The target is a Roadblock/LAMTOR2 domain-containing protein from an unclassified Amoebophrya.

Target sequence: MAGGQTSDVESILKAYQTEYPTVIGYVLMNADGIPCKWDADHVSYDRAVMVSALMMDYVQNCKKSLRELIPGPESELQNVRLRTTDGVELVAISANEYTLVTMQNCTGMPWDFGEQEGGGGGAAPAEGGGS

Starting minibinder: GPEEEAEAFIELVAEKLRERGADPGMVRFARRALRVILRAEDEEDMELHLWLLFAMFEVMGSEMPYSMEEMREVIRELRRRRRQ

Predicted structure:
């Protein structure tokens, strides 16, 4: 283990994942929403780009909404937590230079990011079987 | 010396975390992260790693015993002494 190594963001994130295996993925992105580091063993580059783009947009919308709900420069968004019916929790933590998204499996069931189109949104293959 | 002071700081933080009932995994993580932070090559890397330490505590709903600003000031002084 490379304890004490200073330039490797992955070493800290991997150490965290080692202590908490329910963390099934992470993406660190810069202020422009471009992924800088991600959990390459579990998250492909294409997935990291998608997570970055979608979550950055979501975080920005949350900031905008919060400013309207609680006006003033003193109340800033600290984090966003999303929980799916499949028990996956996404936590986005943002600062001026970085946004970190972690993905945690809270059900004990495997999470397959690419196998189910519409998976989390599958409220209804409607009546007629959803064509 | 400076290395001994850095290790003492790490152990102080770890001890405070244990006193507050922190999960042992978070204590082990914090100790490793602090070593990375203290050995960062430049100020930008130090700041990123410090932010990540606090971010992961936030993800877990755990509290650090000191604020990021307080930690930053101590870390900067310890790093400065090592460069002398």
């Amino acid at each position: 283990m490379a304890g004490g190594q200073t330039s490797d963001v992955e070493s800290i994130l991997k150490a965290y994942q080692t202590e908490y295996p329910t963390v099934i993925g992470y993406v660190l992105m810069n202020a422009d929403g471009i992924p800088c580091k991600w959990d390459a063993d579990h998250v492909s580059y294409d997935r990291a780009v998608m997570v970055s783009a979608l979550m950055m947009d979501y975080v920005q919308n949350c900031k905008k909404s919060l400013r309207e709900l609680i006006p003033g420069p003193e109340s800033e968004l600290q984090n966003v937590r999303l929980r799916t019916t499949d028990g996956v929790e996404l936590v986005a933590i943002s600062a001026n230079e970085y946004t970190l998204v972690t993905m945690q499996n809270c059900t004990g069931m495997p999470w397959d990011f690419g196998e189910q189109e519409g998976g989390g949104g599958g409220a209804a293959p409607a009546e007629g079987g959803g064509s | 010396g400076p290395e001994e002071e850095a290790e003492a700081f790490i152990e102080l933080v770890a001890e405070k975390l244990r006193e507050r009932g922190a999960d042992p995994g978070m204590v082990r993580f914090a100790r490793r992260a602090l070593r990375v932070i203290l050995r960062a090559e430049d100020e930008e890397d130090m700041e990123l790693h410090l932010w990540l330490l606090f971010a992961m505590f936030e993800v877990m709903g755990s509290e650090m015993p000191y604020s990021m600003e307080e930690m930053r000031e101590v870390i900067r002084e310890l790093r400065r002494r090592r460069r002398q």

All structures and binding outcomes here come from computation, and none has been measured.

## Variant 1: A33V and E44Q

What happens with A33V in the binder's second helix and E44Q in its third?

Prediction: The variant ranks worse, so the starting design remains the running best. Binder Ala33 only grazes target Ile12, whereas valine rests against it, but binder Phe29 loses target Ala15. Neither residue at position 44 makes lasting contact. The larger valine may crowd the helix, though the two edits cannot be separated.

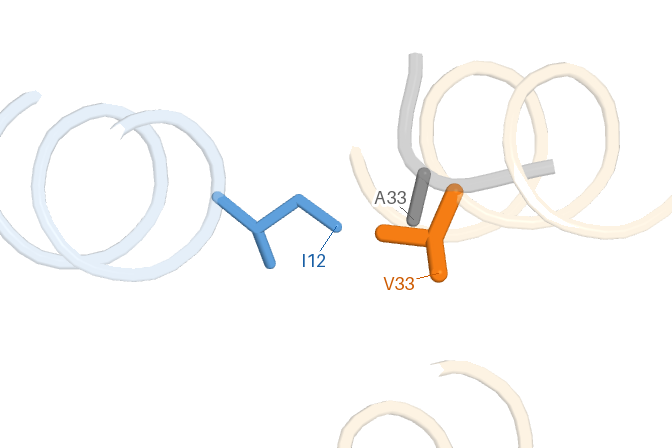
A33V beside target Ile12, with the old side chain gray, the new one orange and target residues blue. Throughout, dashed lines are the polar contacts of just the one model drawn; the discussion ignores those that don't recur across predictions.

## Variant 2: R39T and L48I

How does the binder fare with R39T in helix 2 and L48I in helix 3?

Prediction: It comes out behind, and both edits are dropped. Binder Leu48 touches target Val9 and Tyr98, while isoleucine keeps only Tyr98, perhaps because it branches nearer the backbone. Position 39 has no stable contact either way, but could still share the blame.

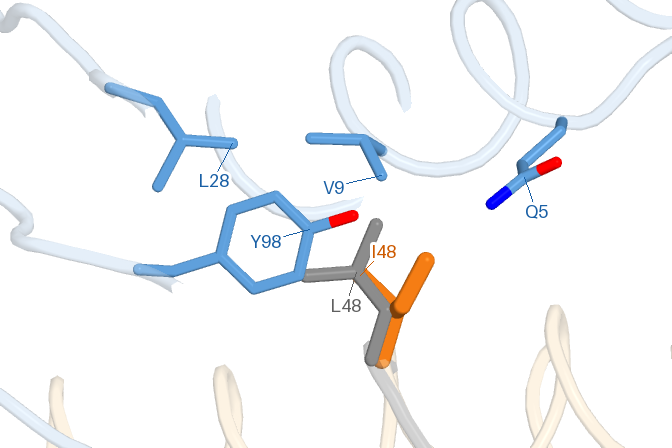
L48I with target Gln5, Val9, Leu28 and Tyr98.

## Variant 3: H49Q and M56L

What comes of pairing H49Q and M56L, both in helix 3?

Prediction: The calculation favors the pair, which becomes the running best. Binder Gln49 touches target Ile12 as histidine did. Leu56 keeps methionine's contact with target Tyr16 and trades Thr102 for the more hydrophobic Leu100. Binder Ala33 and Leu52 also settle against target Ile12, and Leu52 reaches Leu13. A snugger nonpolar core is a plausible cause, though neither edit can be credited alone.

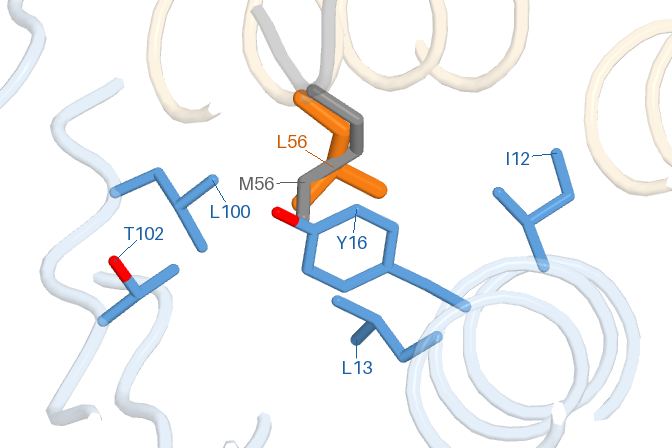
M56L among target Ile12, Leu13, Tyr16, Leu100 and Thr102.

## Variant 4: F29H and L48E

What if two hydrophobic residues turn polar, through F29H in helix 2 and L48E in helix 3?

Prediction: The ranking is about level, and the running best stands. Binder His29 keeps phenylalanine's contacts with target Ile12 and Tyr16 but loses Ala15. Glu48 still lies against target Val9 and Tyr98, and adds a hydrogen bond to the tyrosine. Gains and losses may cancel.

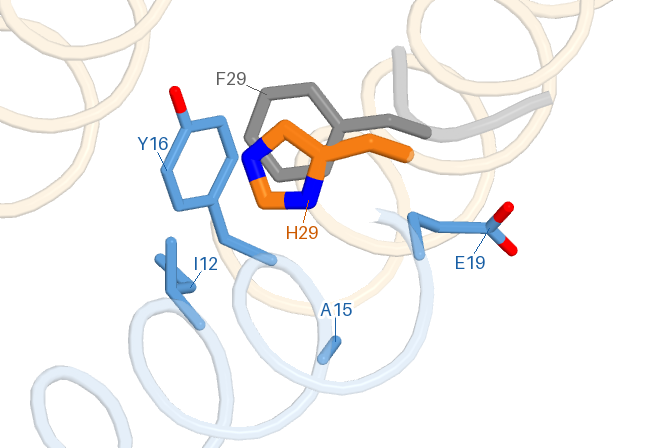
F29H beside target Ile12, Ala15, Tyr16 and Glu19.

## Variant 5: L52K

What does L52K do in the middle of helix 3?

Prediction: This variant ranks far worse and is discarded. Binder Leu52 sits among target Val9, Ile12, Leu13 and Leu100; with lysine, the model finds no reliable way to place the binder. Burying a charge among such oily side chains is probably too costly.

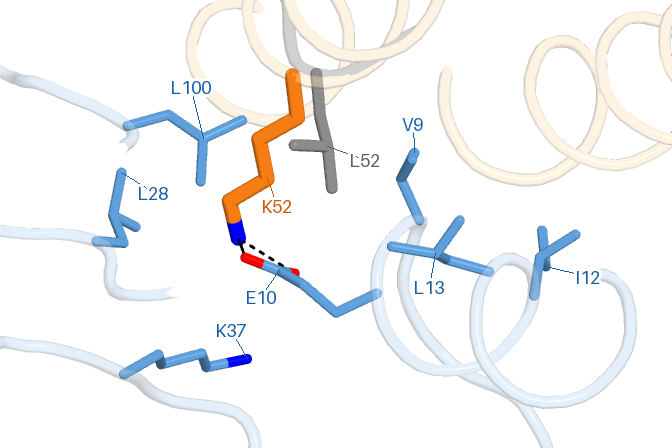
L52K with nearby target residues, including Val9, Ile12, Leu13 and Leu100.

## Variant 6: W51F

How does a smaller aromatic ring, W51F, fare in helix 3?

Prediction: It comes out ahead, and Phe51 joins the running best. Binder Trp51 spreads over target Leu28, Ile93, Ala95, Tyr98, Thr99 and Leu100. Phenylalanine retains Ala95, Tyr98 and Leu100, while binder Leu48 picks up Leu28 and Leu52 leaves Ile12. The smaller ring may sit more comfortably on the target's strands, even though it touches less of them.

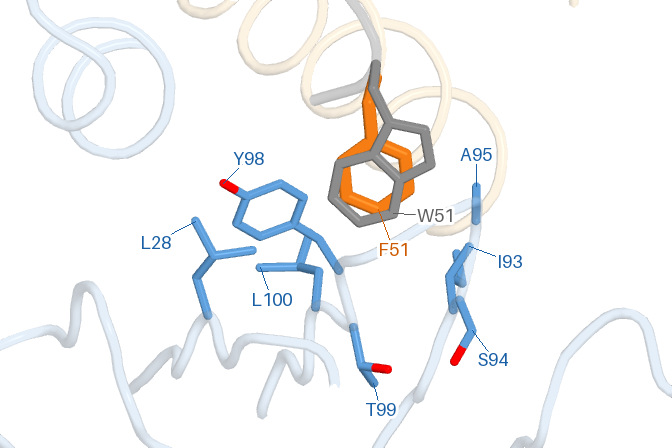
W51F against target Leu28, Ile93, Ala95, Tyr98 and Leu100.

## Variant 7: E41P

Does E41P, in the loop between helices 2 and 3, make a difference?

Prediction: The ranking hardly moves, so the edit is not kept. Binder Glu41 has no lasting partner, and proline merely brushes target Asp8. Proline can stiffen a loop, but this one seems too peripheral for that to matter.

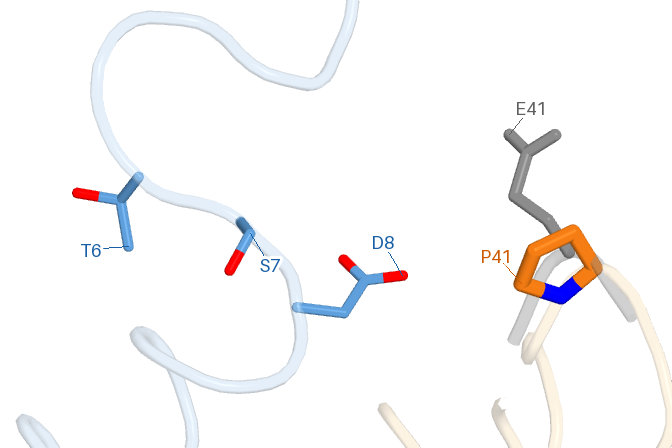
E41P near target Thr6, Ser7 and Asp8.

## Variant 8: M60N

What follows from M60N at the end of helix 3?

Prediction: The variant ranks better and takes over as the running best. Binder Met60 leans on target Tyr20, whereas asparagine lies against Tyr16 and hydrogen-bonds to it. Tyrosine offers a polar hydroxyl as well as a ring, which may explain why a short amide suits this spot.

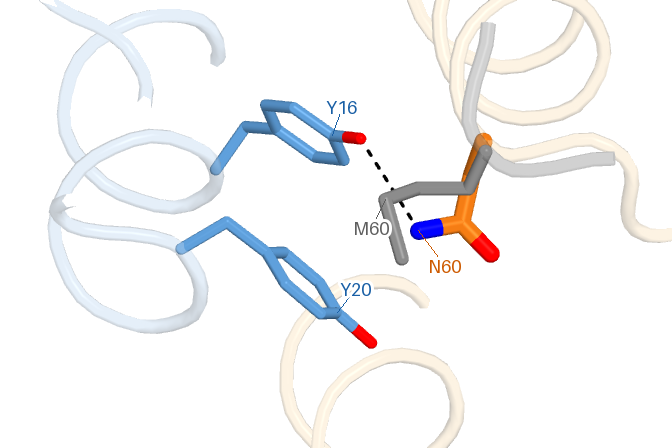
M60N with target Tyr16 and Tyr20.

## Variant 9: M26T and L56I

What is the effect of M26T in helix 2 together with L56I in helix 3?

Prediction: The calculation strongly disfavors them, and neither is carried forward. Binder Thr26 hydrogen-bonds to target Tyr20 but gives up methionine's nonpolar contact with Tyr16 and Tyr20. Ile56 keeps target Tyr16 and loses Leu100. Binder Asp23 also loses its hydrogen bond to Tyr20. Both new side chains branch close to the backbone and may lack the reach of the old ones.

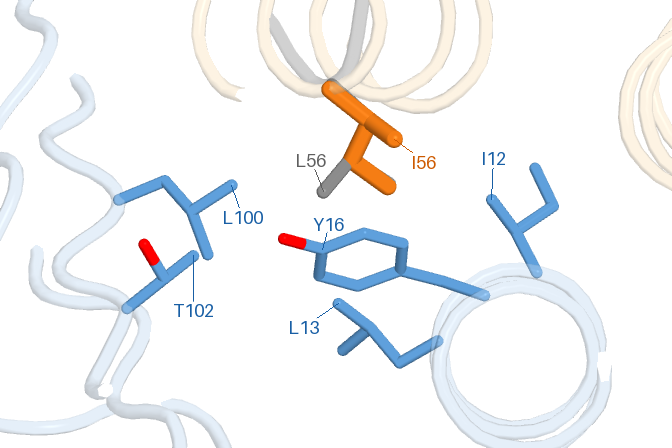
L56I among target Ile12, Leu13, Tyr16, Leu100 and Thr102.

## Variant 10: G61Y

What does G61Y bring to the loop after helix 3?

Prediction: It finishes roughly even with the running best, which keeps its glycine. Binder Gly61 scarcely reaches target Arg81, while tyrosine rests against it and forms a hydrogen bond. Binder Leu52 meanwhile loses target Leu28. An added contact at the rim need not improve a design.

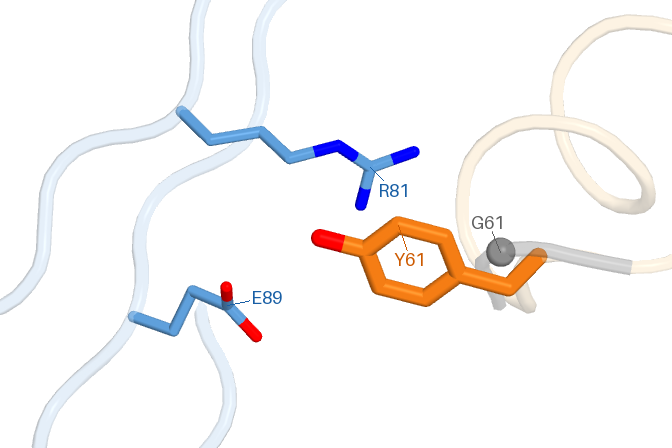
G61Y near target Arg81 and Glu89.

## Variant 11: L52Y

How is an aromatic ring, L52Y, received in the middle of helix 3?

Prediction: The variant falls far behind and is set aside. Binder Leu52 now touches target Val9, Leu28 and Leu100; tyrosine meets Ile12, Leu13 and Leu28 instead, and the binder shifts. Binder Val36, Asp45 and Leu48 lose target Asp8, Gln5 and Val9, respectively. The ring is probably too bulky for this site.

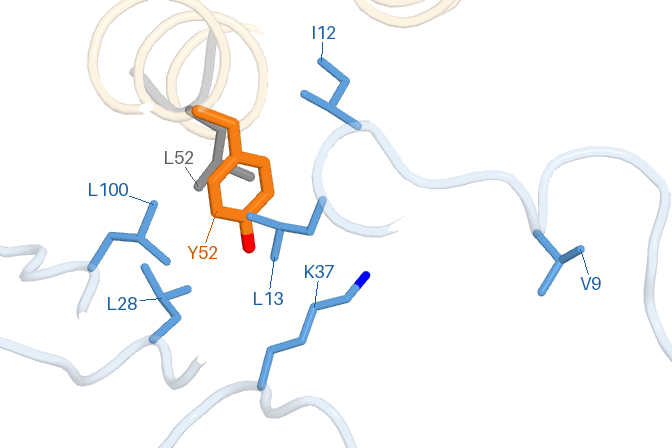
L52Y among target Val9, Ile12, Leu13, Leu28 and Leu100.

## Variant 12: L52R and A55L

What happens when helix 3 carries both L52R and A55L?

Prediction: The pair ranks far worse, leaving the running best unchanged. The binder adopts a different pose. Its Arg52 leaves target Val9 and Leu28 for Val91 and Ile93, keeps Leu100, and hydrogen-bonds to Thr102 and Gln104. Position 55 moves from target Ile93 to Val9, Leu13 and Leu100. The rearrangement may let the charge escape burial, though the larger Leu55 could also drive it.

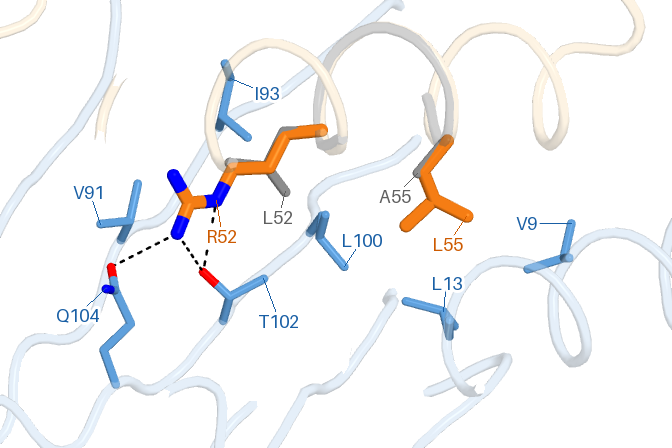
L52R and A55L, with the old binder laid onto the new pose, near target Val9, Leu13, Ile93, Leu100, Thr102 and Gln104.

## Variant 13: F51Y and L56R

Where do F51Y and L56R, both in helix 3, leave the design?

Prediction: It comes out far behind, and both edits are abandoned. No dependable placement emerges to replace the contacts of binder Phe51 with target Ala95, Tyr98 and Leu100, or of Leu56 with Tyr16 and Leu100. A buried arginine is the likelier problem, but tyrosine's hydroxyl is not tested separately.

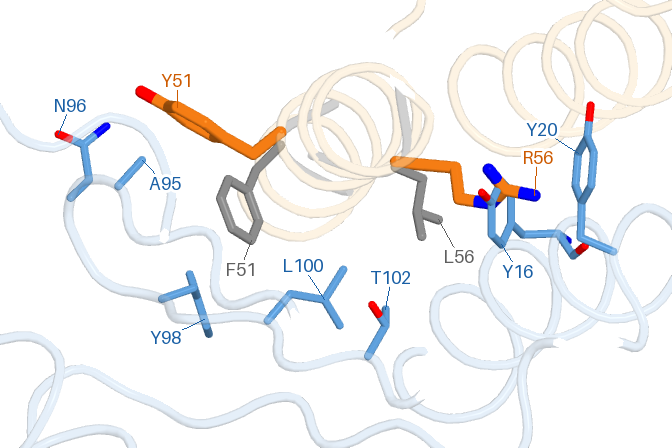
F51Y and L56R, laid onto the earlier design's pose, near target Tyr16, Ala95, Tyr98 and Leu100.

## Variant 14: A33K

How does A33K play out in helix 2?

Prediction: It is heavily disfavored by the calculation, so alanine stays. Binder Lys33 touches target Ile12 as alanine does, but brings bulk and charge to a nonpolar partner. Binder Arg28 stops resting against target Glu19, Val59 loses target Ile93, and binder Asp45 comes near the like-charged target Asp8. Taken with the A33V variant, this suggests there is little room here.

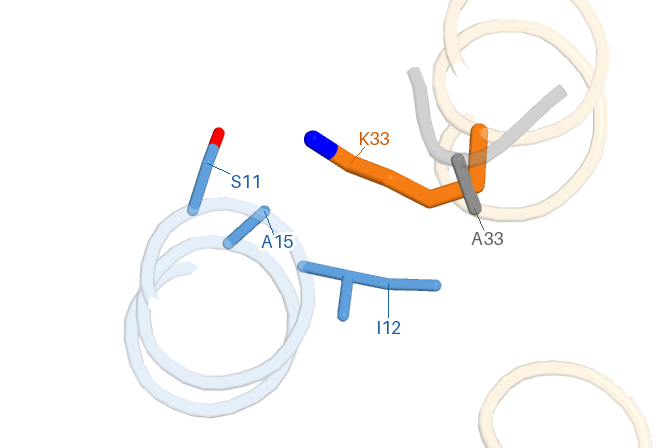
A33K beside target Ser11, Ile12 and Ala15.

## Variant 15: F51H

What about a polar ring in helix 3, F51H?

Prediction: The two designs rank about the same, and Phe51 is retained. Binder His51 keeps target Ala95, gives up Tyr98 and Leu100, and reaches Asn96, hydrogen-bonding to its backbone. That bond may offset the lost hydrophobic contact.

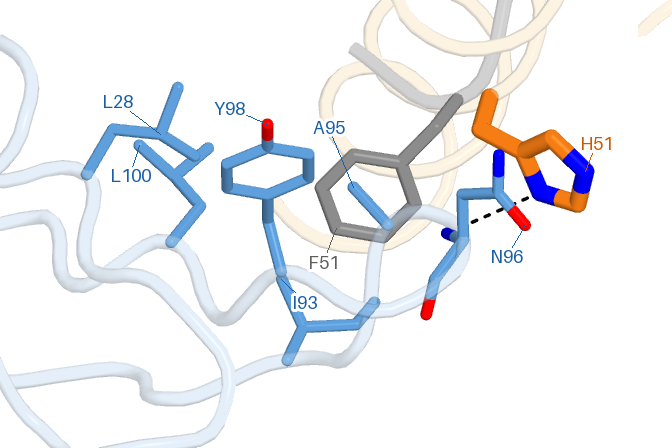
F51H with target Ala95, Asn96, Tyr98 and Leu100.

## Variant 16: M26L and L52F

What results from M26L in helix 2 and L52F in helix 3?

Prediction: This variant ranks far worse, and the running best holds. Binder Leu26 keeps target Tyr20 but loses Tyr16. Phe52 trades target Val9 for Ala95, the binder shifts, and its Phe51 loses Tyr98 and Leu100. The echo of L52Y points to excess bulk at 52, although M26L may contribute.

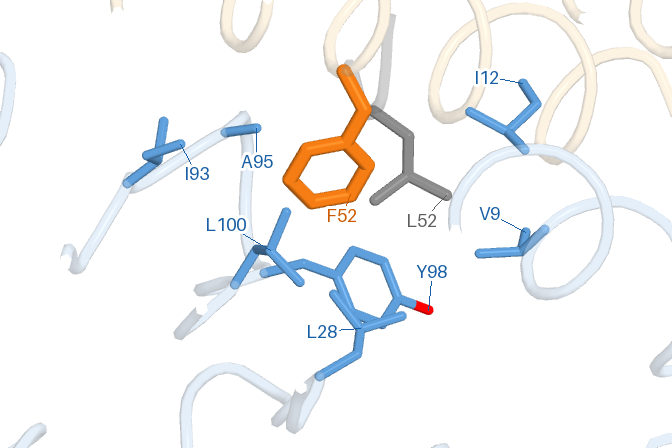
L52F among target Val9, Leu28, Ala95, Tyr98 and Leu100.

## Variant 17: R32F

Does R32F in helix 2 change the picture?

Prediction: The calculation shows no clear preference, so arginine remains. Binder Arg32 touches target Ala15, and phenylalanine adds Ser11, while binder Asp45 loses target Gln5. These small target side chains probably offer a ring little extra surface.

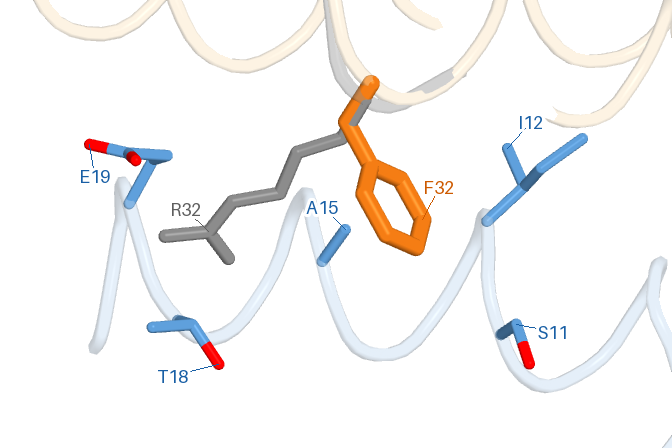
R32F near target Ser11, Ile12, Ala15 and Glu19.

## What the target wants

The best design overall is variant 8, carrying H49Q, W51F, M56L and M60N. It ranks far better than the start and has a confidently predicted interface.

Final sequence: GPEEEAEAFIELVAEKLRERGADPGMVRFARRALRVILRAEDEEDMELQLFLLFALFEVNGSEMPYSMEEMREVIRELRRRRRQ

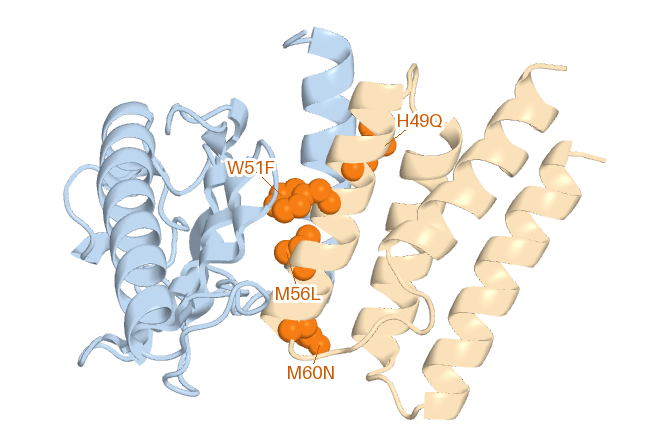
The final complex, with the target pale blue, the binder pale orange and the side chains that differ from the start as orange spheres.

The predictions favor a compact hydrophobic core between the target's helix (Val9, Ile12, Tyr16) and its strands (Leu28, Ile93, Ala95, Tyr98, Leu100). On the binder, that means leucine at 52 and 56, alanine at 33, and a modest ring at 51, where phenylalanine beats tryptophan and histidine does about as well. Both variants that replace binder Met26, which spans target Tyr16 and Tyr20, fall far behind, though each carries another edit.

Around this core, the calculation favors binder Asn60, hydrogen-bonded to target Tyr16. The modelled interface also includes a salt bridge from binder Arg28 to target Glu19, and hydrogen bonds from binder Asp23 to Tyr20, Asp45 to Gln5, Glu58 to Gln78 and Asn79, and Val59 to Arg81, though no variant edits these positions. Binder positions 32, 41 and 61 tolerate the edits tried without benefiting.

The predictions disfavor long, charged side chains at binder positions 33 and 52, and probably 56, as well as aromatic bulk at 52. They reward side chains that fit the available space over those that simply touch more of the target.